Mutating an antibody Fv against a GYD family protein

The target was a small GYD family protein. The antibody's site ran along one helix and took in part of a second, along with nearby loop and strand residues.

Target sequence: MPHYVALLNWTEQGIRSVKETVKRAENAKAMARKLGGKLDVWYTMGKHDIVSIIEMPSDEAYNKFAVWLGSQGNVRTTTLKAWPQEEMSKIIDGLP

Starting Fv: VH: EVQLEESGGGLVTPGGSLRLSCAASGYIDSDSLASWVRQTPEKRLEWVAFISDSGLVTSYPDTVKGRFTISRDDAKNTLYLQMSSLQSEDTAMYYCTRLGFKNSIYWGRGTTLTVSS VL: QAVVTQESALTTSPGETVTLTCRSSTGAVTASDVPNWVQEKPDHLFTGLIGATSNRAAGVPVRFSGSLIGGKAALTITGAQTEDEAIYFCALEGATDSVFGGGTKLTVL

Modelled complex:
Amino acid sequence: MPHYVALLNWTEQGIRSVKETVKRAENAKAMARKLGGKLDVWYTMGKHDIVSIIEMPSDEAYNKFAVWLGSQGNVRTTTLKAWPQEEMSKIIDGLP
Amino acid sequence: EVQLEESGGGLVTPGGSLRLSCAASGYIDSDSLASWVRQTPEKRLEWVAFISDSGLVTSYPDTVKGRFTISRDDAKNTLYLQMSSLQSEDTAMYYCTRLGFKNSIYWGRGTTLTVSS
Amino acid sequence: QAVVTQESALTTSPGETVTLTCRSSTGAVTASDVPNWVQEKPDHLFTGLIGATSNRAAGVPVRFSGSLIGGKAALTITGAQTEDEAIYFCALEGATDSVFGGGTKLTVL
């Protein structure tokens, strides 16, 4: 199952209503589950405001989730496609 | 194999209260989304309560908001629906549902609520 | 509040392909509406078939598929069987809510 690391920054709207962030994150977790995936949320200090590990059944399902999330207007997302060690091991075994 | 079993249904007079329970047997993902759905005598399905996997978010349609409360006890693998101020239009078969990881979708067999004078 | 509309009844024959549709009063159905499909068989037996437009639930026969067609959610049964005679409900969902259609009675003769 594909994995993603999402690096998120609050928009102006997102930070001005930051008291809603836990509810917004819970709604995002619910939407990810309904799209067949799962989402963890970590609030971070530094260049990014939130880091999430996301599993989705496909790149298309991930993109649907990411577009939906962005349409809420509270965060902007930078996406890293990611491989767990076990999946990376299979890639290594296939190297020329 | 996962099975959901509802209980606590019965006959109640208008204005009364009742608590439904839904126990899961077998393994179910502890972070599953859970809902209650009812089927009216007219055979219509209506969602009546939602609770997030953490329990931090609940949601209800306007028809039951303020009267119904969903809760979950993940240690007992049990979902609850507390209903108060029951009205005749609440008469229905009540089902619990769970949505787990990788599109694991579960429905119970239902429990009947009848609200009648 | 959206109204979700389905065909009230459809008839098919064993081996035929049949498509059930699900329409929203608020506009075209998209993946963001999270359409899903549930089968009801006699004695109140409900089985989740399809989630998130096209994701088949575990144990559901491959003859059941979900899609978006012409602004509607669709459930297609490719090679219908007599045991597929049932009532099929669609639901459209937000993050924390859902709205069911009225159900389609499928007869397989």

Antibody residues carry HC (heavy chain) or LC (light chain) and are numbered sequentially along each chain; unprefixed residues are the target's. The main helix presented Lys23, Glu26, Asn27, Ala30, Met31, Arg33, Lys34 and Leu35. Each round mutated the best design so far, the incumbent, and was compared with it. All structures and binding outcomes here came from computation, not experiment.

1. HC V57H gave a much poorer predicted binder. The CDR-H2 valine had rested against Lys23 and Glu26, and with histidine the complex could not be modelled reliably. A larger, polar ring may have fitted badly against those side chains.

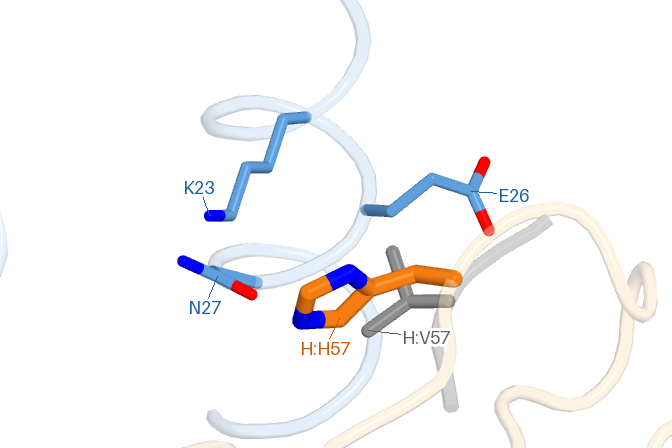
HC V57H near Lys23, Glu26 and Asn27, with the old side chain gray, the new one orange and target residues blue. Throughout, dashed lines are the polar contacts of just the one model drawn; a bond that most other predictions lack is treated as absent in the text.

2. LC E93D + T96Y was also a far poorer predicted binder. In CDR-L3, LC Glu93 had packed against Lys34 and formed a salt bridge with it, while LC Thr96 only grazed Asn27 and Lys34. No dependable pose emerged, and the effects of the shorter acid and the bulky ring could not be separated.

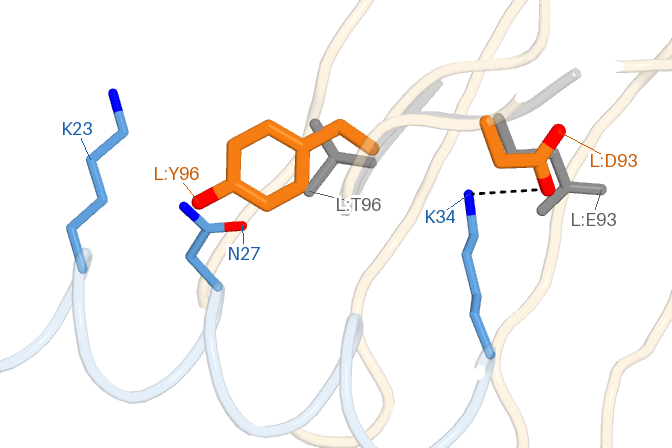
LC E93D + T96Y with Lys23, Asn27 and Lys34.

3. LC T96V + D97W made a better predicted binder and became the incumbent. Before and after, LC 96 merely brushed Asn27 and Lys34, and LC 97 brushed Lys34. The pair made CDR-L3 more hydrophobic and removed a charge, but the contacts did not explain the gain.

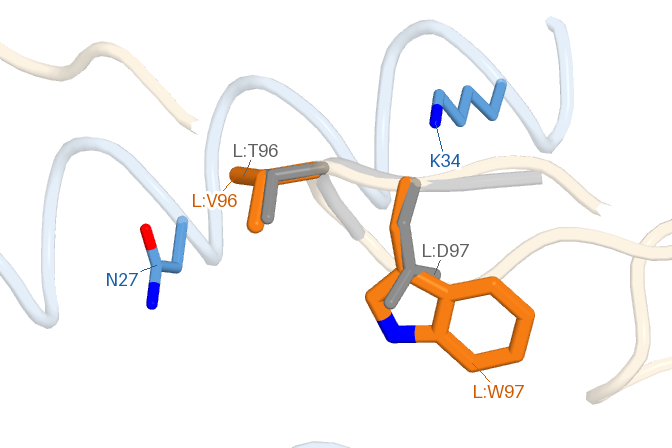
LC T96V + D97W beside Asn27 and Lys34.

4. With HC L99Q + LC S98A, the Fv was a much poorer predicted binder. HC Leu99 in CDR-H3 had lain against Arg33 and Lys34, whereas LC Ser98 hardly reached Lys34. The variant's placement was uncertain. Loss of the leucine's packing was a plausible cause, though this pair could not establish it.

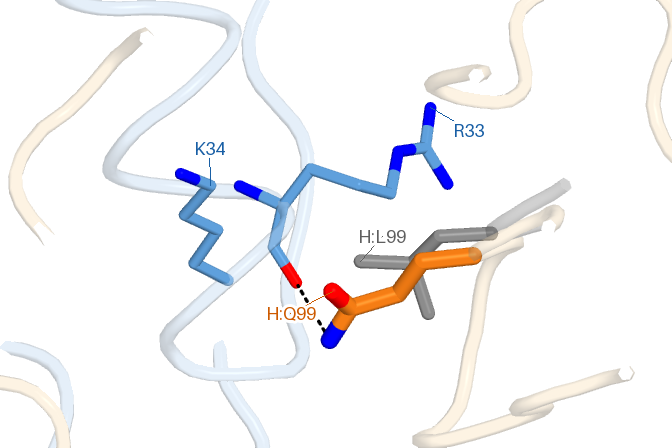
HC L99Q with Arg33 and Lys34.

5. HC I28T + LC S98E yielded a poorer predicted binder. Neither residue at HC 28, in CDR-H1, held a steady target contact, and the glutamate lost the serine's faint touch on Lys34 instead of pairing with its charge. HC Asp53 gained a salt bridge to Arg33, so the contacts offered no clear reason for the decline.

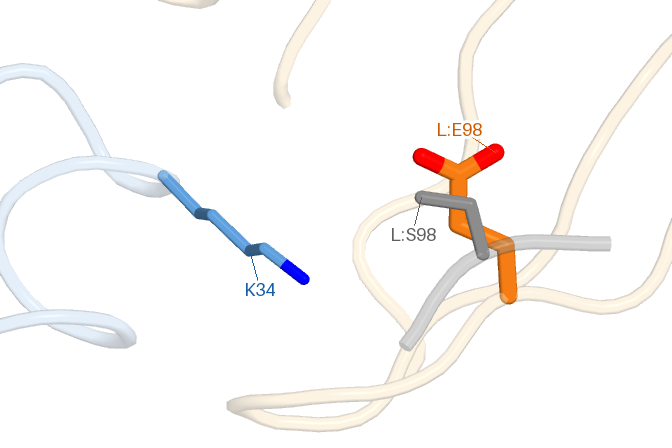
LC S98E and Lys34.

6. LC A95H alone produced a far poorer predicted binder. The CDR-L3 alanine had packed against Asn27 and Met31 while its backbone hydrogen-bonded to Lys34. The histidine variant had no trustworthy pose, suggesting too little room for a ring where the loop met the helix.

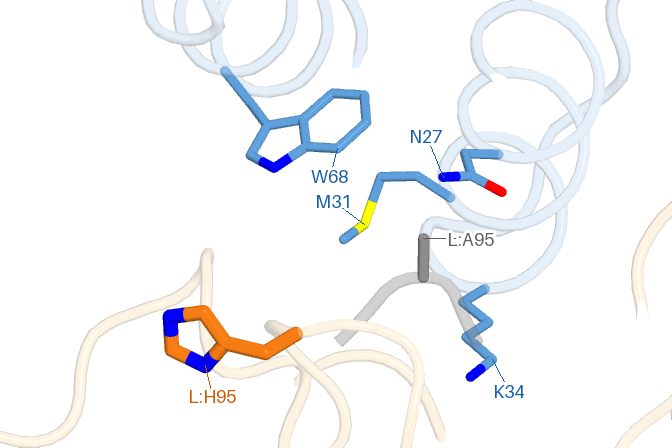
LC A95H laid onto the earlier design's pose, with Asn27, Met31, Lys34 and Trp68.

7. LC A31W was a better predicted binder and took over as the incumbent. This CDR-L1 alanine had touched only Lys64 on the second helix; tryptophan kept that contact and reached Trp68 as well. The gain probably came from laying a broad ring against a lysine's aliphatic chain and another aromatic.

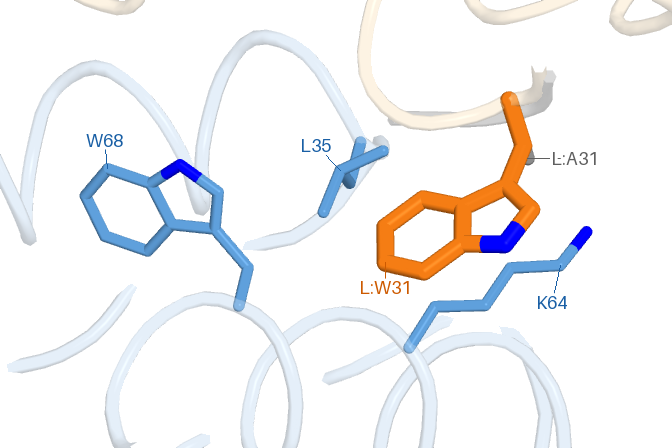
LC A31W with Leu35, Lys64 and Trp68.

8. LC A95I + V96I resulted in a much poorer predicted binder. LC Ile95 kept the Asn27 contact and the backbone bond to Lys34 but traded Met31 for Trp68, which LC Trp31 no longer packed against. LC 96 stayed marginal. The branched residue at LC 95 may have crowded the tryptophan, though it was not changed alone.

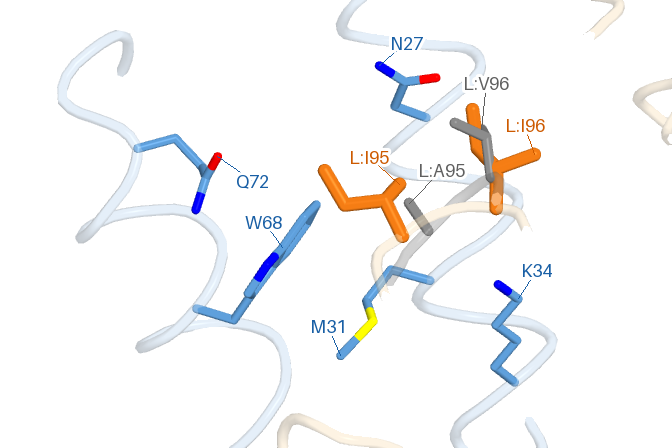
LC A95I + V96I with Asn27, Met31, Lys34, Trp68 and Gln72.

9. A poorer predicted binder came from HC D53V + V57N. Valine removed the like-charge pairing of HC Asp53 with Glu26, and asparagine kept Lys23 while adding a hydrogen bond to Asn27. HC Ser54 also gained a backbone bond to Glu26. However, HC 56 and 57 both stopped packing on Glu26, which may have outweighed those polar gains.

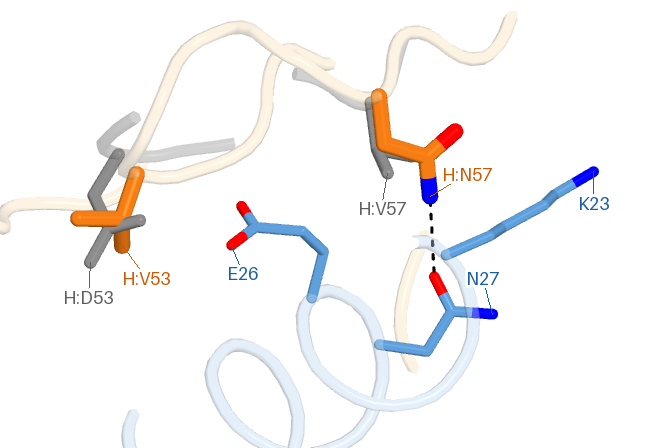
HC D53V + V57N with Lys23, Glu26 and Asn27.

10. HC L33Q + LC A52S likewise gave a poorer predicted binder. HC Leu33 in CDR-H1 had covered Ala30, Arg33 and Lys34; glutamine let go of Lys34. The serine in CDR-L2 still touched Leu35. A salt bridge from HC Asp53 to Arg33 and a backbone bond from LC Trp97 to Lys34 appeared, but perhaps could not offset putting polar groups against nonpolar surface.

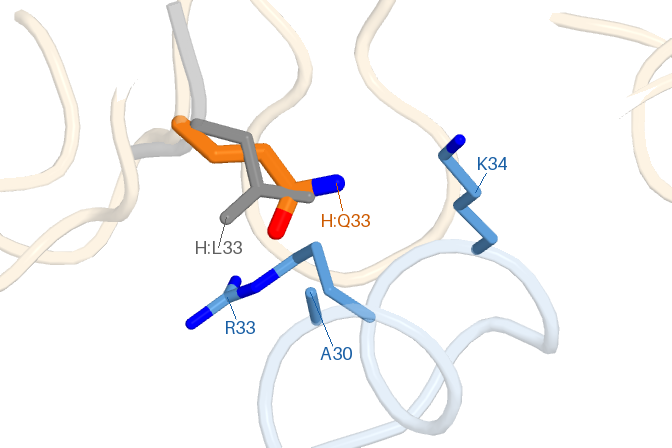
HC L33Q with Ala30, Arg33 and Lys34.

11. HC L33W + LC A95W was a far poorer predicted binder. Both original residues had sat directly on the main helix, leucine at Ala30, Arg33 and Lys34 and alanine at Asn27 and Met31. No convincing complex was found, and either tryptophan could have been too large.

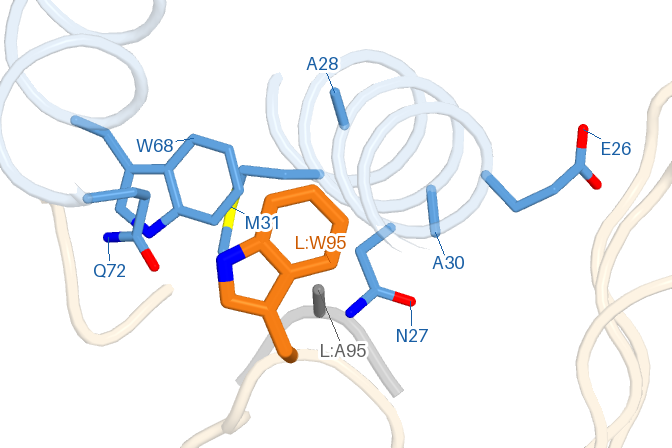
LC A95W laid onto the earlier design's pose, with Glu26, Asn27, Ala28, Ala30, Met31, Trp68 and Gln72.

12. LC A57F + E93D gave a better predicted binder, the new incumbent. LC 57 in CDR-L2 had no steady target contact either way. LC Asp93 kept the Lys34 salt bridge and restored packing that the glutamate had by then lost. LC Trp97 gained a backbone bond to Lys34 and HC Asp31 a salt bridge to Lys38, while HC Lys102 left Met1. Neither mutation could be credited alone, but aspartate was evidently tolerated, casting suspicion on the tyrosine in round 2.

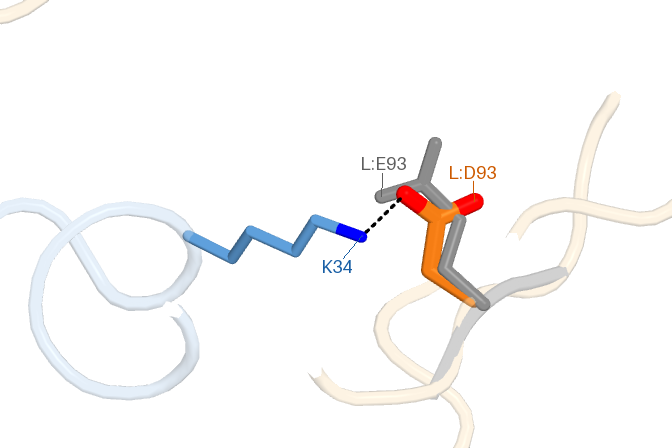
LC E93D and Lys34.

13. LC G94D + A95Q left the Fv a much poorer predicted binder, with no well-defined pose. Both original residues had bonded to Lys34 through their backbones, and the alanine had also touched Asn27 and Met31. Larger side chains may have distorted this stretch of loop, even with an acid offered to the lysine.

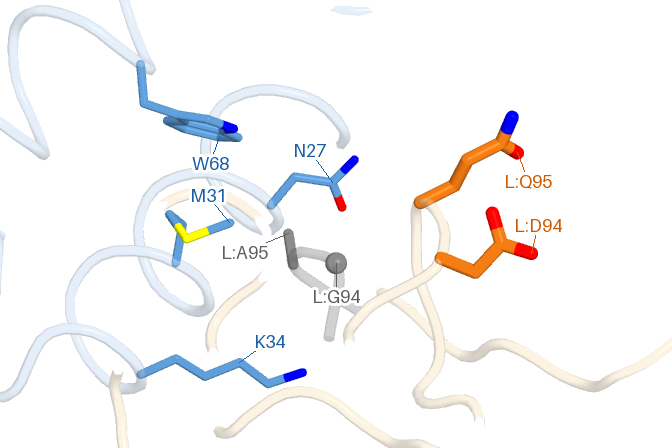
LC G94D + A95Q laid onto the earlier design's pose, with Asn27, Met31, Lys34 and Trp68.

14. HC S52Y + F101W made a far poorer predicted binder. In CDR-H2, tyrosine lost the serine's hydrogen bond and only skimmed Glu26 and Ala30. In CDR-H3, tryptophan kept the phenylalanine's contacts with Met1, Gly37, Lys38 and Glu55 and added Arg33. LC Trp31 picked up Val67, but HC Leu33 lost Arg33, HC Leu99 lost its backbone bond to Arg33, and LC Val34 lost Lys34. The added bulk seemed to loosen the central contacts.

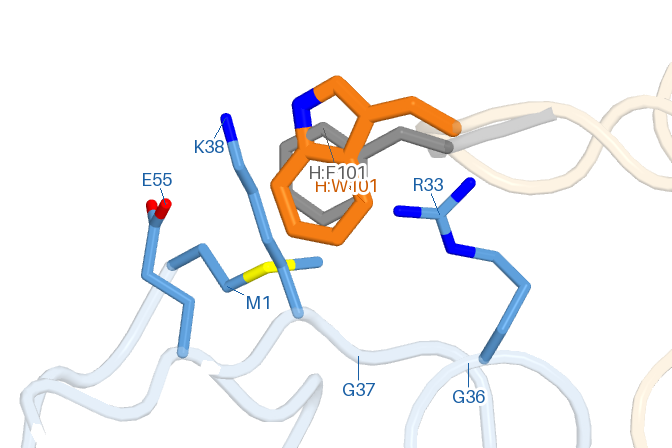
HC F101W with Met1, Arg33, Gly36, Gly37, Lys38 and Glu55.

15. HC F101K + LC V96Y was another much poorer predicted binder. Lysine gave up the phenylalanine's packing and put positive charge near Lys38. The tyrosine reached Glu26, Asn27 and Ala30 and bonded to the Glu26 backbone, but HC Val57 lost Lys23 and LC Ala95 lost Met31. The backbone bond to Arg33 moved from HC Leu99 to HC Gly100. Repulsion, lost packing or a shift forced by the tyrosine could each have contributed.

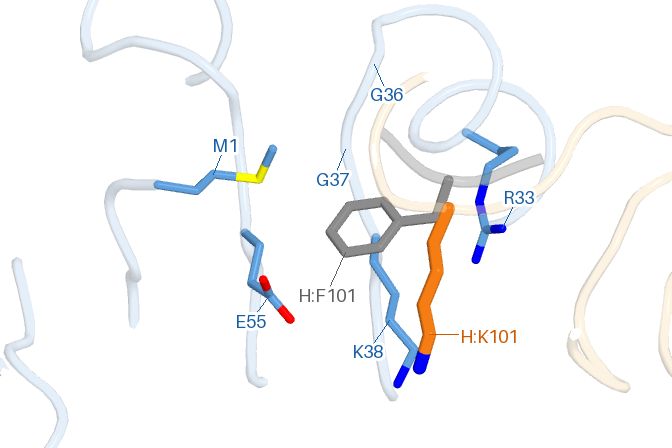
HC F101K with Met1, Arg33, Gly36, Gly37, Lys38 and Glu55.

16. HC L99Q by itself gave a far poorer predicted binder. Glutamine kept the backbone bond to Arg33 but lost the leucine's packing on Arg33 and Lys34. This supported the reading of round 4: the long stems of these basic residues appeared to need a hydrophobic partner.

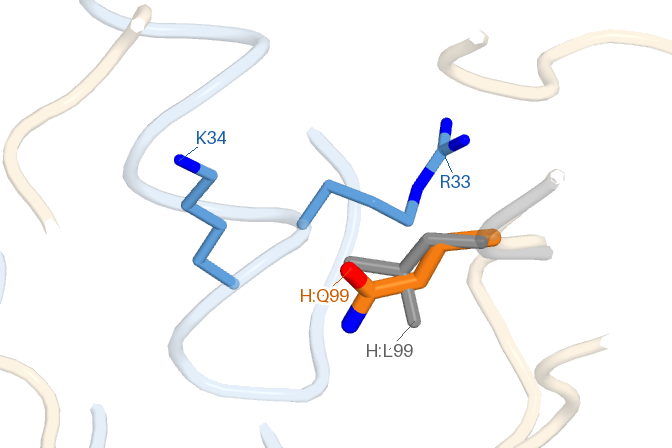
HC L99Q against Arg33 and Lys34.

17. HC D31N + LC S98A proved a much poorer predicted binder and could not be placed with confidence. HC Asp31 in CDR-H1 had made a backbone bond to Arg33 and salt bridges to Arg33 and Lys38; LC Ser98 had only brushed Lys34. Neutral asparagine cannot form those bridges, a likely cost, although LC S98A was never tested alone.

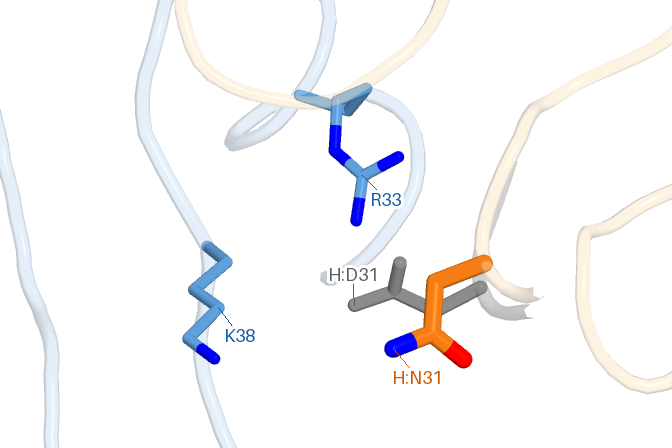
HC D31N with Arg33 and Lys38.

The best design was the incumbent from round 12, carrying LC A31W + A57F + E93D + T96V + D97W and an unchanged heavy chain. It was a far better predicted binder than the start, with moderate confidence in its modelled interface.

Final Fv: VH: EVQLEESGGGLVTPGGSLRLSCAASGYIDSDSLASWVRQTPEKRLEWVAFISDSGLVTSYPDTVKGRFTISRDDAKNTLYLQMSSLQSEDTAMYYCTRLGFKNSIYWGRGTTLTVSS VL: QAVVTQESALTTSPGETVTLTCRSSTGAVTWSDVPNWVQEKPDHLFTGLIGATSNRFAGVPVRFSGSLIGGKAALTITGAQTEDEAIYFCALDGAVWSVFGGGTKLTVL

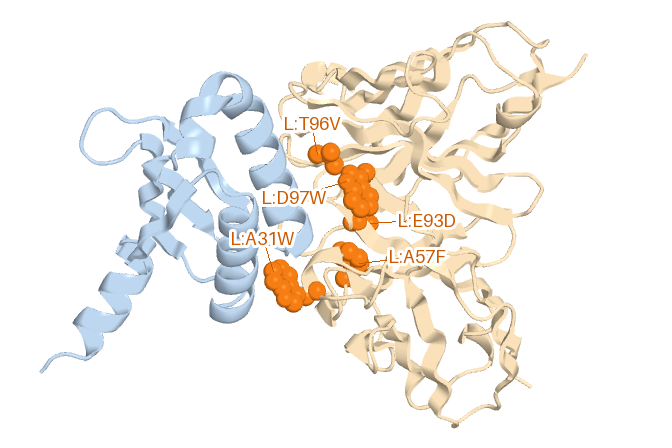
The final complex, with the target pale blue, the binder pale orange and side chains that differ from the start as orange spheres.

The predictions favor a binder that meets Arg33 and Lys34 with both charge and nonpolar packing: acids at HC 31 and LC 93 for the charged tips, and leucines at HC 99 and HC 33 for the stems. Around that center, they favor small residues at LC 94 and 95, whose backbones bond to Lys34, and a tryptophan at LC 31 against Lys64 and Trp68. The best model also kept phenylalanine at HC 101 by Met1 and Lys38, serines at HC 52 and 54 bonding to Glu26, and valine at HC 57 against Lys23 and Glu26.

The single mutations argue most directly against glutamine at HC 99 and histidine at HC 57 or LC 95. With less certainty, the paired ones argue against other bulk at LC 94 and 95 or HC 52, positive charge beside Lys38, and neutralizing HC Asp31. New hydrogen bonds or salt bridges did not rescue predicted binding when existing packing was lost.